Reading a designed interface one mutation at a time: a minibinder on a RES domain

The target here is a RES domain-containing protein from Burkholderiales, a family best known for toxins in bacterial toxin-antitoxin pairs. The binder is a 71-residue minibinder. Nobody has measured binding for any of these designs: the structures and the outcomes alike are computed by a structure prediction model.

Target sequence: MTAFRMVETQYVAATMRLVDSADEQLMLEEMLEASKPPLPPQASGLHYLLAAPFRYVPQTGSRFRAVNSPGIWYGADDPYCACSEIAYWRQRFLLDSAGLLKQTLSTEHSMYEASVQGSALDLLSQPWVLAQEFWMHPSDYTETQKLATLIRESQTELTWVRYAPVRATGHVCAAVFDPRSLTMVTPDGRYEQWHCNTTADKVTLSNGRVRFDF
Starting design: MDKAELDILEDFIKPLADDEVKEEFEEFLDEIEEEIEEDDDDDDEKEFTILIKLFKFLVELKKKKKKKKKK

Modelled complex:
């Protein structure tokens, strides 16, 4: 599956060369690596943007990740779908912050393309589509997290879930449990830049060529 | 559907048939047993059909129970 993911641009600006020698550069990189959470073995050698969701695991759960579970990578089938997910979470952040309700928040994002390989559990197919209300519930992740736990514990070849997003009808998303199912497609330095303006009423994402309003 | 997917579906279904809906589920199983006695020579196809019917029934029943608790 082709999948797109946005990250805040500040996370794309990896370590810059801040030292005068190769030995100092290596020492700096080792010090930075030591300060980070451990990388799971399955993510060894993976592009750092693909590996990040498995290294920097949130304390809170997500649709397919129970609290205290291993990391997960989410991607969308196209840029519009990826933008719709960011727009929701950016607006949710503003609405949940009383001091921000009258503000316009501007953020910069970088979009990359990855390829998702391996065996998927397809929630858009029979029989799983019969439980669509479970998978697409806007805020109750009990059933999707239960499903994810079963996949992780079953020792199957299933490495990801193919599902419908709540916020972009007709699109497809991926929830990837195994980092080895991911391959970076976008070359370094070729990430697409998106500008996001968030208000209580509207979110706008633009890359200078295309504009989406949410 | 392959074996891995069938195993996940079976394990997902088991907790859906909890004490809250046990009686309705057992009644449904009795109805299905009567249907199973119909002439069907493909055991794998028959098992798959039964599993899908069980899944659909339990999903709808849990949705109804959740709506009642909301009131």
């Amino acid at each position: 599956m082709t999948a797109f993911r946005m990250v805040e641009t500040q996370y794309v600006a990896a370590t810059m060369r801040l030292v005068d020698s190769a030995d100092e550069q290596l020492m700096l990189e080792e010090m930075l690596e030591a300060s980070k959470p451990p990388l799971p073995p399955q993510a060894s050698g993976l592009h750092y943007l693909l590996a990040a969701p498995f290294r920097y695991v949130p304390q809170t759960g997500s649709r397919f990740r129970a609290v205290n579970s291993p990391g997960i990578w989410y991607g969308a089938d196209d840029p519009y779908c990826a933008c719709s997910e960011i727009a929701y979470w950016r607006q949710r952040f503003l609405l949940d912050s009383a001091g921000l309700l009258k503000q316009t928040l501007s953020t910069e994002h970088s979009m990359y393309e990855a390829s998702v390989q391996g065996s998927a559990l397809d929630l858009l197919s029979q029989p799983w589509v019969l439980a669509q209300e479970f998978w697409m519930h806007p805020s109750d992740y009990t059933e999707t997290q239960k499903l994810a736990t079963l996949i992780r514990e079953s020792q199957t070849e299933l490495t990801w879930v193919r599902y419908a997003p709540v916020r972009a009808t007709g699109h497809v998303c991926a929830a990837v449990f195994d980092p080895r199912s991911l391959t970076m497609v976008t070359p370094d330095g070729r990430y697409e830049q998106w500008h996001c303006n968030t208000t209580a009423d509207k979110v706008t994402l633009s890359n200078g060529r295309v504009r989406f309003d949410f | 559907m392959d074996k891995a997917e069938l195993d996940i579906l079976e394990d997902f279904i088991k907790p859906l048939a909890d004490d809250e809906v046990k009686e309705e589920f057992e009644e449904f199983l009795d109805e299905i047993e009567e249907e199973i006695e119909e002439d069907d020579d493909d055991d794998d196809e028959k098992e798959f059909t039964i599993l899908i019917k069980l899944f659909k029934f339990l999903v709808e029943l849990k949705k109804k129970k959740k709506k009642k608790k909301k009131k």

The starting design uses its first and third helices to hold the target. On helix 1, the binder's Ile8, Leu9 and Phe12 lie against a largely hydrophobic patch that includes the target's Trp128, Phe134, Leu147 and Leu150. Ala4 sits near the target's Thr156 and Leu158, and Glu5 hydrogen-bonds to Trp128. On helix 3, Phe55 and Val59 cover the target helix around Leu130 and Ala131, while Lys63 and Lys66 pair with the target's acidic Glu133 and Glu143. Helix 2 stays away from the interface. Each trial below changes the baseline, meaning the best design so far.

The first trial is L16E, near the end of helix 1, where Leu16 only grazes the target's Phe134, Glu143 and Lys146. Would the L16E variant hurt the binder's grip on the target? No, the prediction is that it would improve it, and L16E joins the baseline. The new Glu16 rests against Lys146 and forms a salt bridge with it. A likely reason is charge: an acidic side chain suits a lysine better than a leucine does.

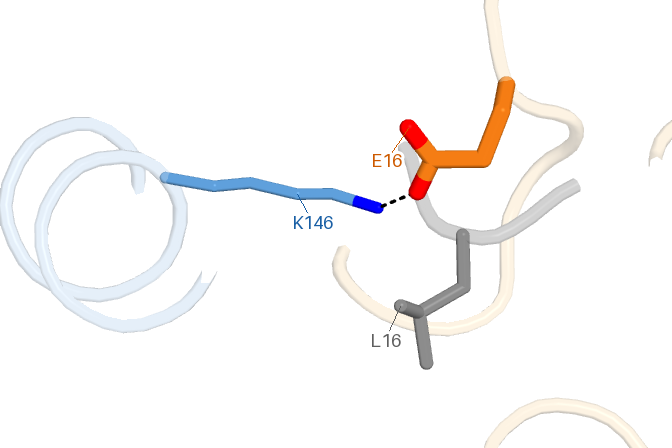
L16E beside the target's Lys146, with the old binder laid onto the new pose; the old side chain is gray, the new one orange and the target's residues blue. Dashes in these pictures mark polar contacts in a single prediction; some don't hold up in repeat predictions, and the text doesn't count them.

Next comes I8Y, in the middle of helix 1. Ile8 sits against the target's Trp128, Leu150 and Ile151. Is I8Y harmful or helpful to the complex with the target? Harmful, by a wide margin in the prediction, so the baseline keeps Ile8. The model doesn't settle on a trustworthy placement for this variant, which leaves no new contacts to interpret. Tyrosine is larger and more polar than isoleucine, and this greasy spot may accept neither change.

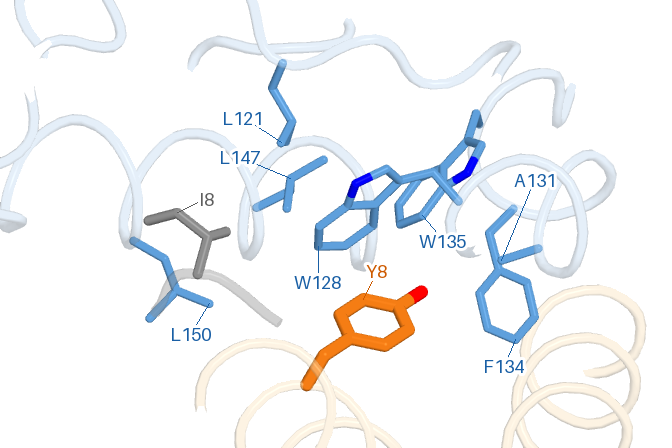
I8Y, laid onto the earlier design's pose, near the target's Trp128, Leu147 and Leu150.

Now imagine a version of this binder that differs from the baseline only by D11K/F55L. Asp11, on helix 1, touches the target's Leu150; Phe55, on helix 3, spreads over Pro127, Trp128, Leu130 and Ala131. How would its affinity for the target compare? The prediction is higher affinity, and both mutations are carried forward. Lys11 still touches Leu150, while Leu55 keeps only Pro127. Elsewhere, Lys14 gains a backbone hydrogen bond to Lys146, but Glu16 loses its salt bridge there. The contacts don't clearly explain the gain, and the trial can't say which mutation earned it.

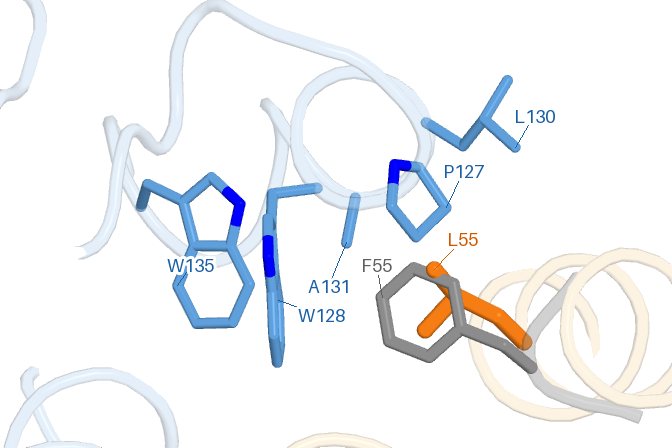
F55L near the target's Pro127, Trp128, Leu130 and Ala131.

The following trial, F48N/L58F, stays on helix 3. Phe48 leans on the target's Pro127, and Leu58 just reaches Phe134. Would the F48N/L58F variant hurt the binder's grip on the target? Yes, it is predicted to weaken binding, and the baseline is unchanged. Phe58 makes fuller contact with Phe134, but Asn48 has no lasting contact with the target, and Leu9 also lets go of Pro127. Swapping a nonpolar ring for a small polar group at position 48 may be part of the cost, though the two mutations can't be separated here.

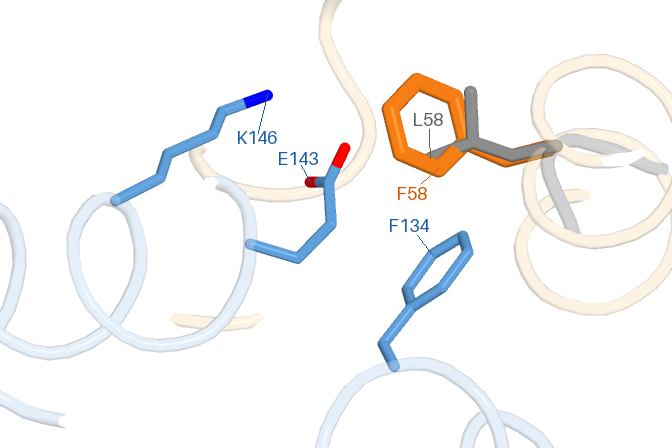
L58F near the target's Phe134, Glu143 and Lys146.

What about D19E/K63R? Asp19 is in the loop after helix 1 and doesn't touch the target. Lys63, on helix 3, packs against the target's Glu133 and forms a salt bridge with it. Is the pair harmful or helpful to the complex? Harmful, the model predicts, so neither mutation is kept. Arg63 holds the salt bridge and Glu19 still touches nothing, while Lys14 loses its backbone hydrogen bond to Lys146. That loss may contribute, but the contacts don't say which mutation is responsible.

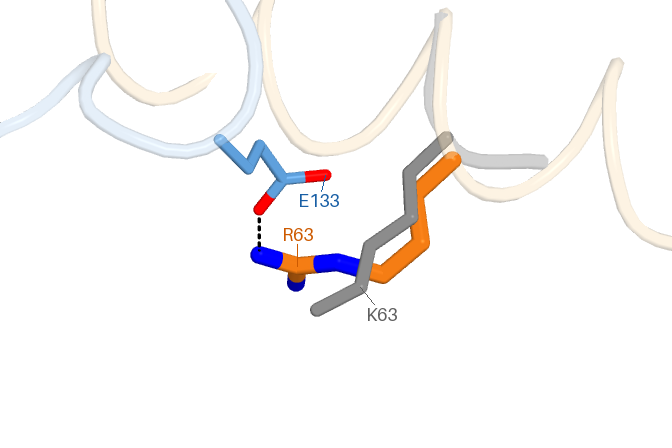
K63R beside the target's Glu133, from the D19E/K63R variant.

Imagine next a binder that differs from the baseline only by L55V, at the helix 3 position where Leu55 touches the target's Pro127. How would its affinity compare? Much lower, according to the prediction, and Leu55 stays. Val55 touches both Pro127 and Leu130, so its own contacts don't account for the drop. Phe12 does lose Phe134, and Lys14 loses its backbone hydrogen bond to Lys146. Valine's smaller size may be what unsettles the fit.

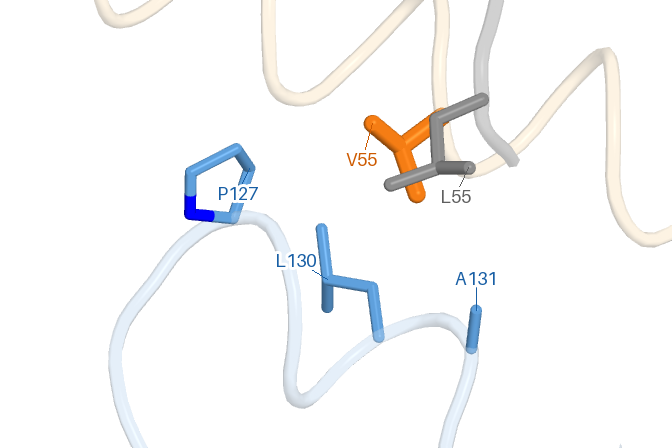
L55V near the target's Pro127, Leu130 and Ala131.

The next trial takes K63R by itself, again at the salt bridge with the target's Glu133. Would the K63R variant hurt the binder's grip? No, predicted binding holds steady, and the baseline keeps Lys63. Arg63 preserves the salt bridge, and Val59 picks up contact with Glu133. Both side chains are positively charged, which probably explains why they are interchangeable. It also suggests that K63R alone was not what hurt the earlier pair.

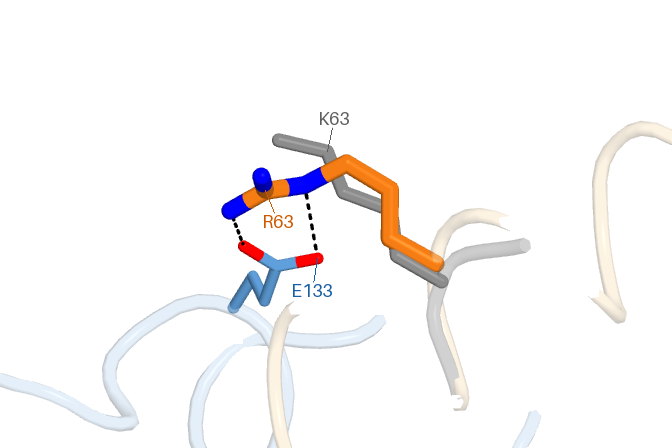
K63R on its own, beside the target's Glu133.

Back on helix 1, P15E replaces a proline that only brushes the target's Lys146. Is P15E harmful or helpful to the complex with the target? Helpful, in the model's view, and P15E enters the baseline. Glu15 now packs against Lys146 and Leu150. Around it, Glu16 regains its salt bridge with Lys146 and Lys11 hydrogen-bonds to Ser154, although Lys14 gives up its backbone hydrogen bond. As with L16E, the likely reason is a negative charge placed beside a positive one.

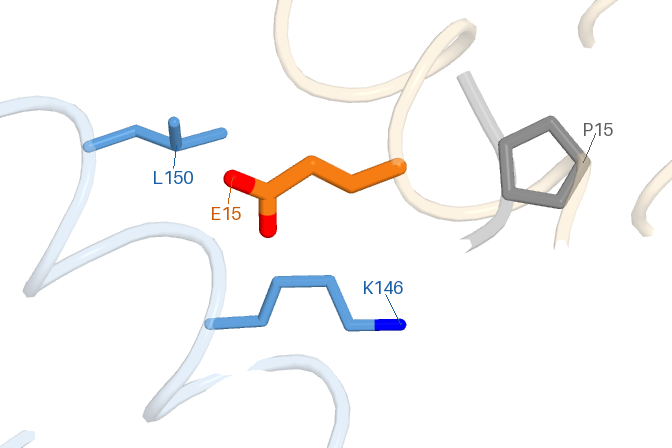
P15E near the target's Lys146 and Leu150.

Suppose the only difference from the baseline is A4F. Ala4, near the start of helix 1, touches the target's Thr156 and Leu158. How would the affinity compare? Far lower, the prediction says, and Ala4 remains. Phe4 still meets Thr156 but loses Leu158. The likely problem is size: a bulky ring takes the place of one of the smallest side chains.

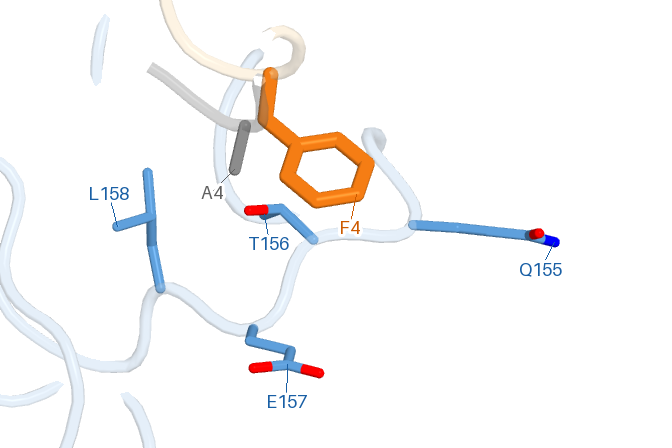
A4F near the target's Gln155, Thr156, Glu157 and Leu158.

In L9M, the binder's Leu9, which packs against the target's Pro127 and Trp128, becomes methionine. Would the L9M variant hurt the binder's grip? Yes, it is predicted to weaken binding, and the baseline stands. Met9 reaches the same two residues, and Glu5 even gains a hydrogen bond to the backbone of Asp122. Meanwhile Ala4 loses Thr156 and Leu55 loses Pro127. Methionine is nonpolar too, so its different shape may be what disturbs the neighbors.

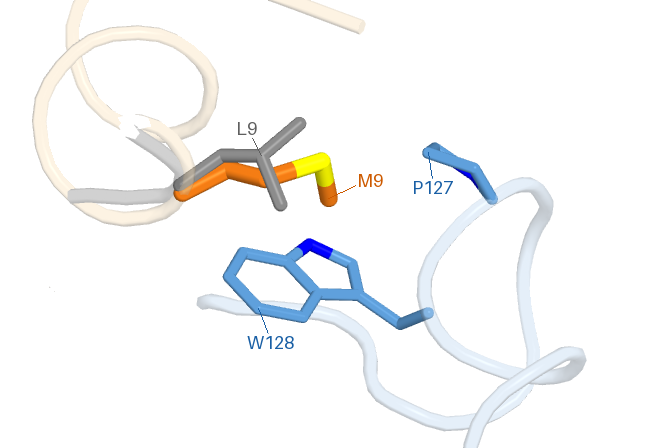
L9M near the target's Pro127 and Trp128.

E5Q changes a helix 1 residue that hydrogen-bonds to the target's Trp128. Is E5Q harmful or helpful to the complex? Neither; the prediction is roughly neutral, and Glu5 stays in the baseline. Gln5 keeps that hydrogen bond, adds others to the backbone of Ala120 and Asp122, and packs on Leu121 and Leu158. Ala4, however, loses Thr156, which may offset the gains.

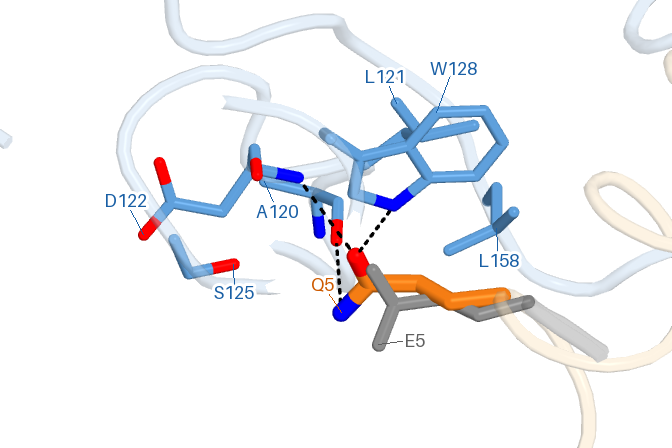
E5Q near the target's Ala120, Leu121, Asp122, Trp128 and Leu158.

Position 4 returns with A4H, again replacing the alanine beside the target's Thr156 and Leu158. Picture the baseline with that single change: how would its affinity compare? Much lower, by the model's estimate, so the alanine stays. His4 touches Thr156, Glu157 and Leu158, so missing contacts at this position aren't the explanation. Like phenylalanine, histidine is much larger than alanine, and bulk is the likeliest shared fault.

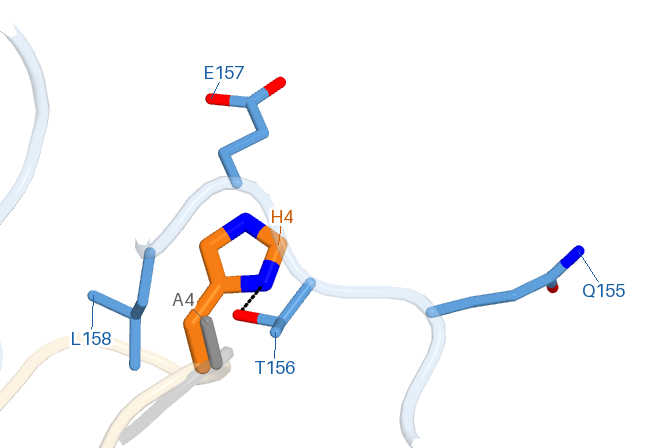
A4H near the target's Gln155, Thr156, Glu157 and Leu158.

Then there is L58Q, on helix 3, where Leu58 just reaches the target's Phe134. Would the L58Q variant hurt the binder's grip on the target? Yes, and the predicted loss is large; the baseline keeps Leu58. Gln58 has the same faint contact with Phe134, and Lys62 even gains a salt bridge with Glu143. Ala4 loses Thr156, but the contacts don't explain so large a drop.

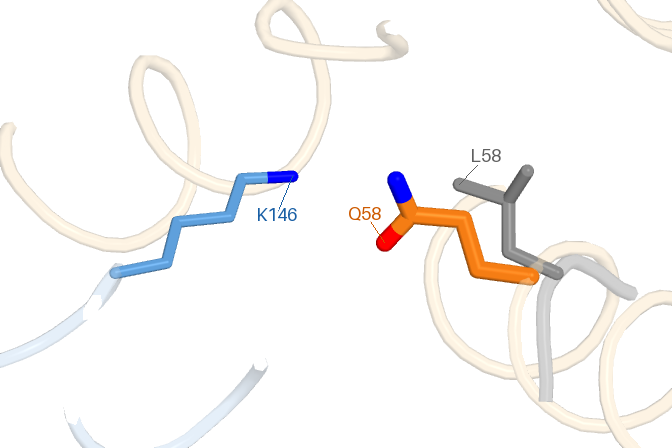
L58Q, with the target's Lys146 shown nearby.

The pair I52L/V59F also lies on helix 3. Ile52 lightly touches the target's Pro127 and Leu130, and Val59 packs on Ala131 and Phe134. Is it harmful or helpful to the complex? Harmful, and strongly so in the prediction, so both residues stay as they were. Leu52 settles more firmly on Pro127 and Leu130, and Phe59 adds contact with Glu133. Yet Lys56 loses Leu130 and Lys62 loses Phe134. Phenylalanine's bulk may push neighbors aside, but the pair doesn't isolate it.

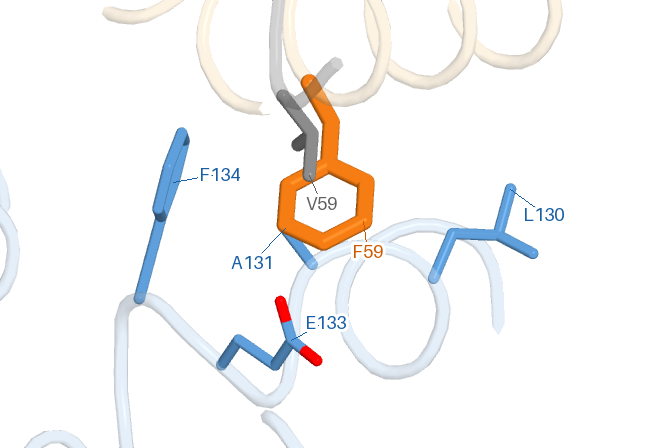
V59F near the target's Leu130, Ala131, Glu133 and Phe134.

F48Y revisits the helix 3 residue that leans on the target's Pro127. If this were the only change to the baseline, how would affinity compare? Comparable, the model predicts, and Phe48 is retained. Tyr48 still packs on Pro127. The two side chains share an aromatic ring, which is probably what matters here.

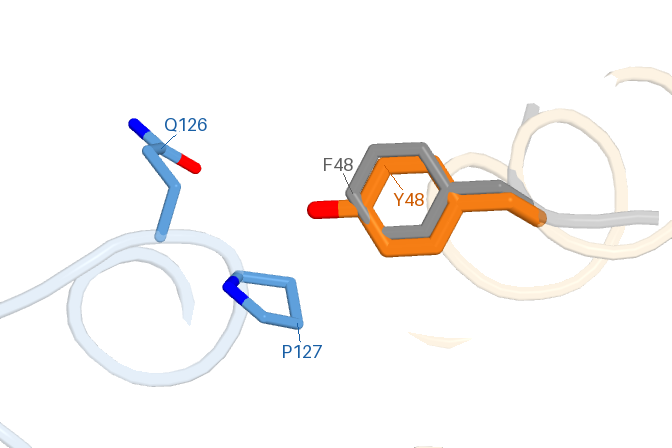
F48Y near the target's Gln126 and Pro127.

E5Q/D19E combines the hydrogen-bonding position on helix 1 with the loop residue Asp19, which doesn't touch the target. Would this variant hurt the binder's grip? Yes, weaker binding is predicted, and the baseline is kept. Gln5 makes the same new contacts as it did alone, and Glu19 now forms a salt bridge with Lys146. Since E5Q alone was neutral, suspicion falls on D19E or on the combination, but the contacts don't show why.

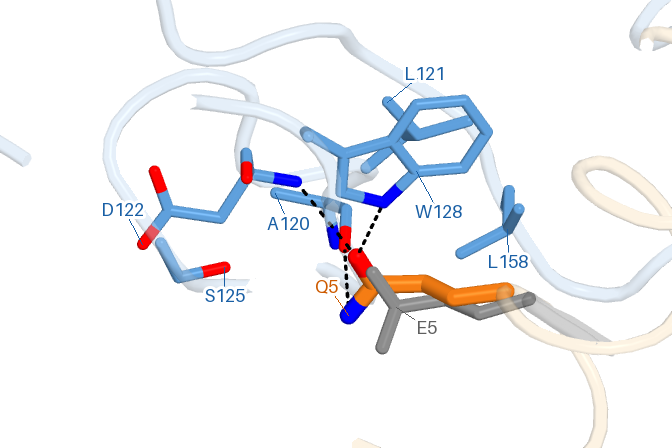
E5Q, from the E5Q/D19E variant, near the target's Ala120, Leu121, Asp122 and Trp128.

In E5Q/I36F, the second mutation is on helix 2, where Ile36 makes no contact with the target; Glu5 again starts with its hydrogen bond to Trp128. Harmful or helpful to the complex? Neither, as the prediction is about level, and the baseline doesn't change. Gln5 repeats its familiar contacts and Phe36 remains clear of the target, which probably explains why it adds so little.

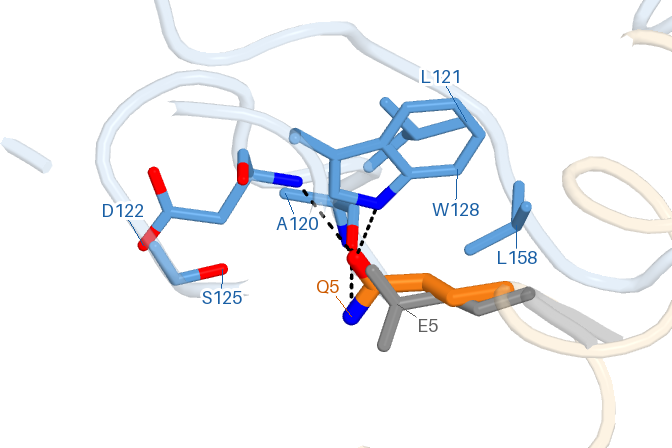
E5Q, from the E5Q/I36F variant, near the target's Ala120, Leu121, Asp122 and Trp128.

V59M returns to the valine that packs on the target's Ala131 and Phe134. With just this change, how would affinity compare with the baseline? Lower, according to the prediction, so Val59 stays. Met59 keeps both contacts and adds Glu133, but Lys62 loses Phe134 and Ala4 loses Thr156. Methionine is larger than valine, and a snug site may not have the room.

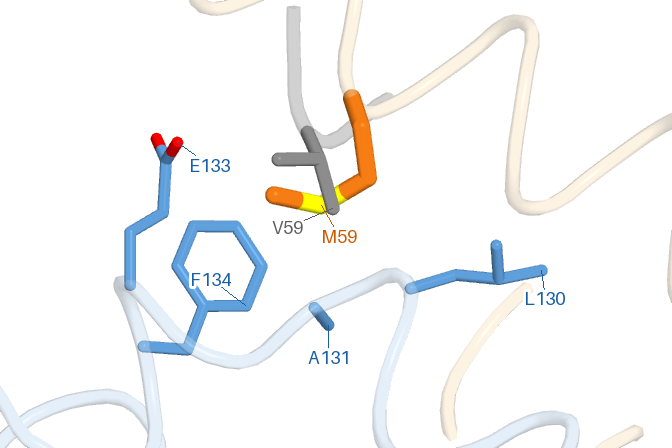
V59M near the target's Leu130, Ala131, Glu133 and Phe134.

The best design overall is therefore the start plus L16E/D11K/F55L/P15E, predicted to be far better than where it began.

Final design: MDKAELDILEKFIKEEADDEVKEEFEEFLDEIEEEIEEDDDDDDEKEFTILIKLLKFLVELKKKKKKKKKK

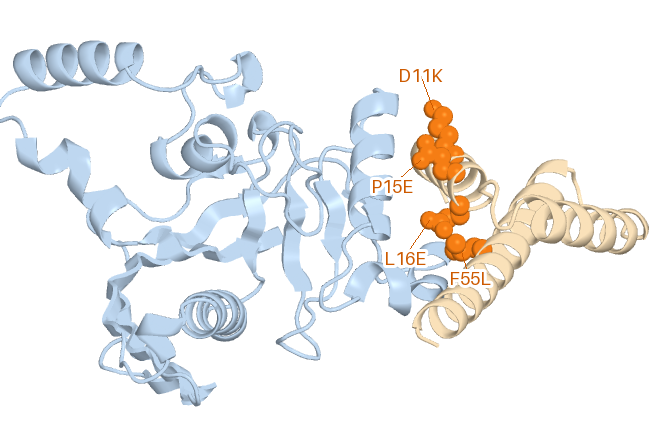
The whole final complex, with the target in pale blue, the binder in pale orange, and the side chains that differ from the start as orange spheres.

What does this target want from a binder? The predictions favor a greasy core on helix 1, with Ile8 and Leu9 set against the target's Trp128 and its neighbors; even the nonpolar swap to methionine at position 9 costs something. Phe12 sits in the same core but was never varied. Position 4 should stay small, since both larger side chains fare badly there. Position 5 can be Glu or Gln, as long as it can hydrogen-bond.

At the end of helix 1, the predictions favor acidic side chains at positions 15 and 16, facing the target's Lys146. Lys11 looks compatible, but it arrived together with F55L, so its own value is unknown.

On helix 3, position 55 favors leucine over valine, while leucine's advantage over phenylalanine was only seen alongside D11K. Position 59 favors the compact valine, position 48 an aromatic ring against Pro127, and position 63 a positive charge facing Glu133. Leu58 is best left alone, even though its contacts don't reveal why.

The things to avoid are bulk at positions 4 and 59, a polar ring at position 8 and, more tentatively, the loss of the ring at position 48 or a change at Asp19. The broader lesson is that new contacts alone don't promise a better prediction: several variants gain them and still fall behind, often as neighboring residues lose theirs.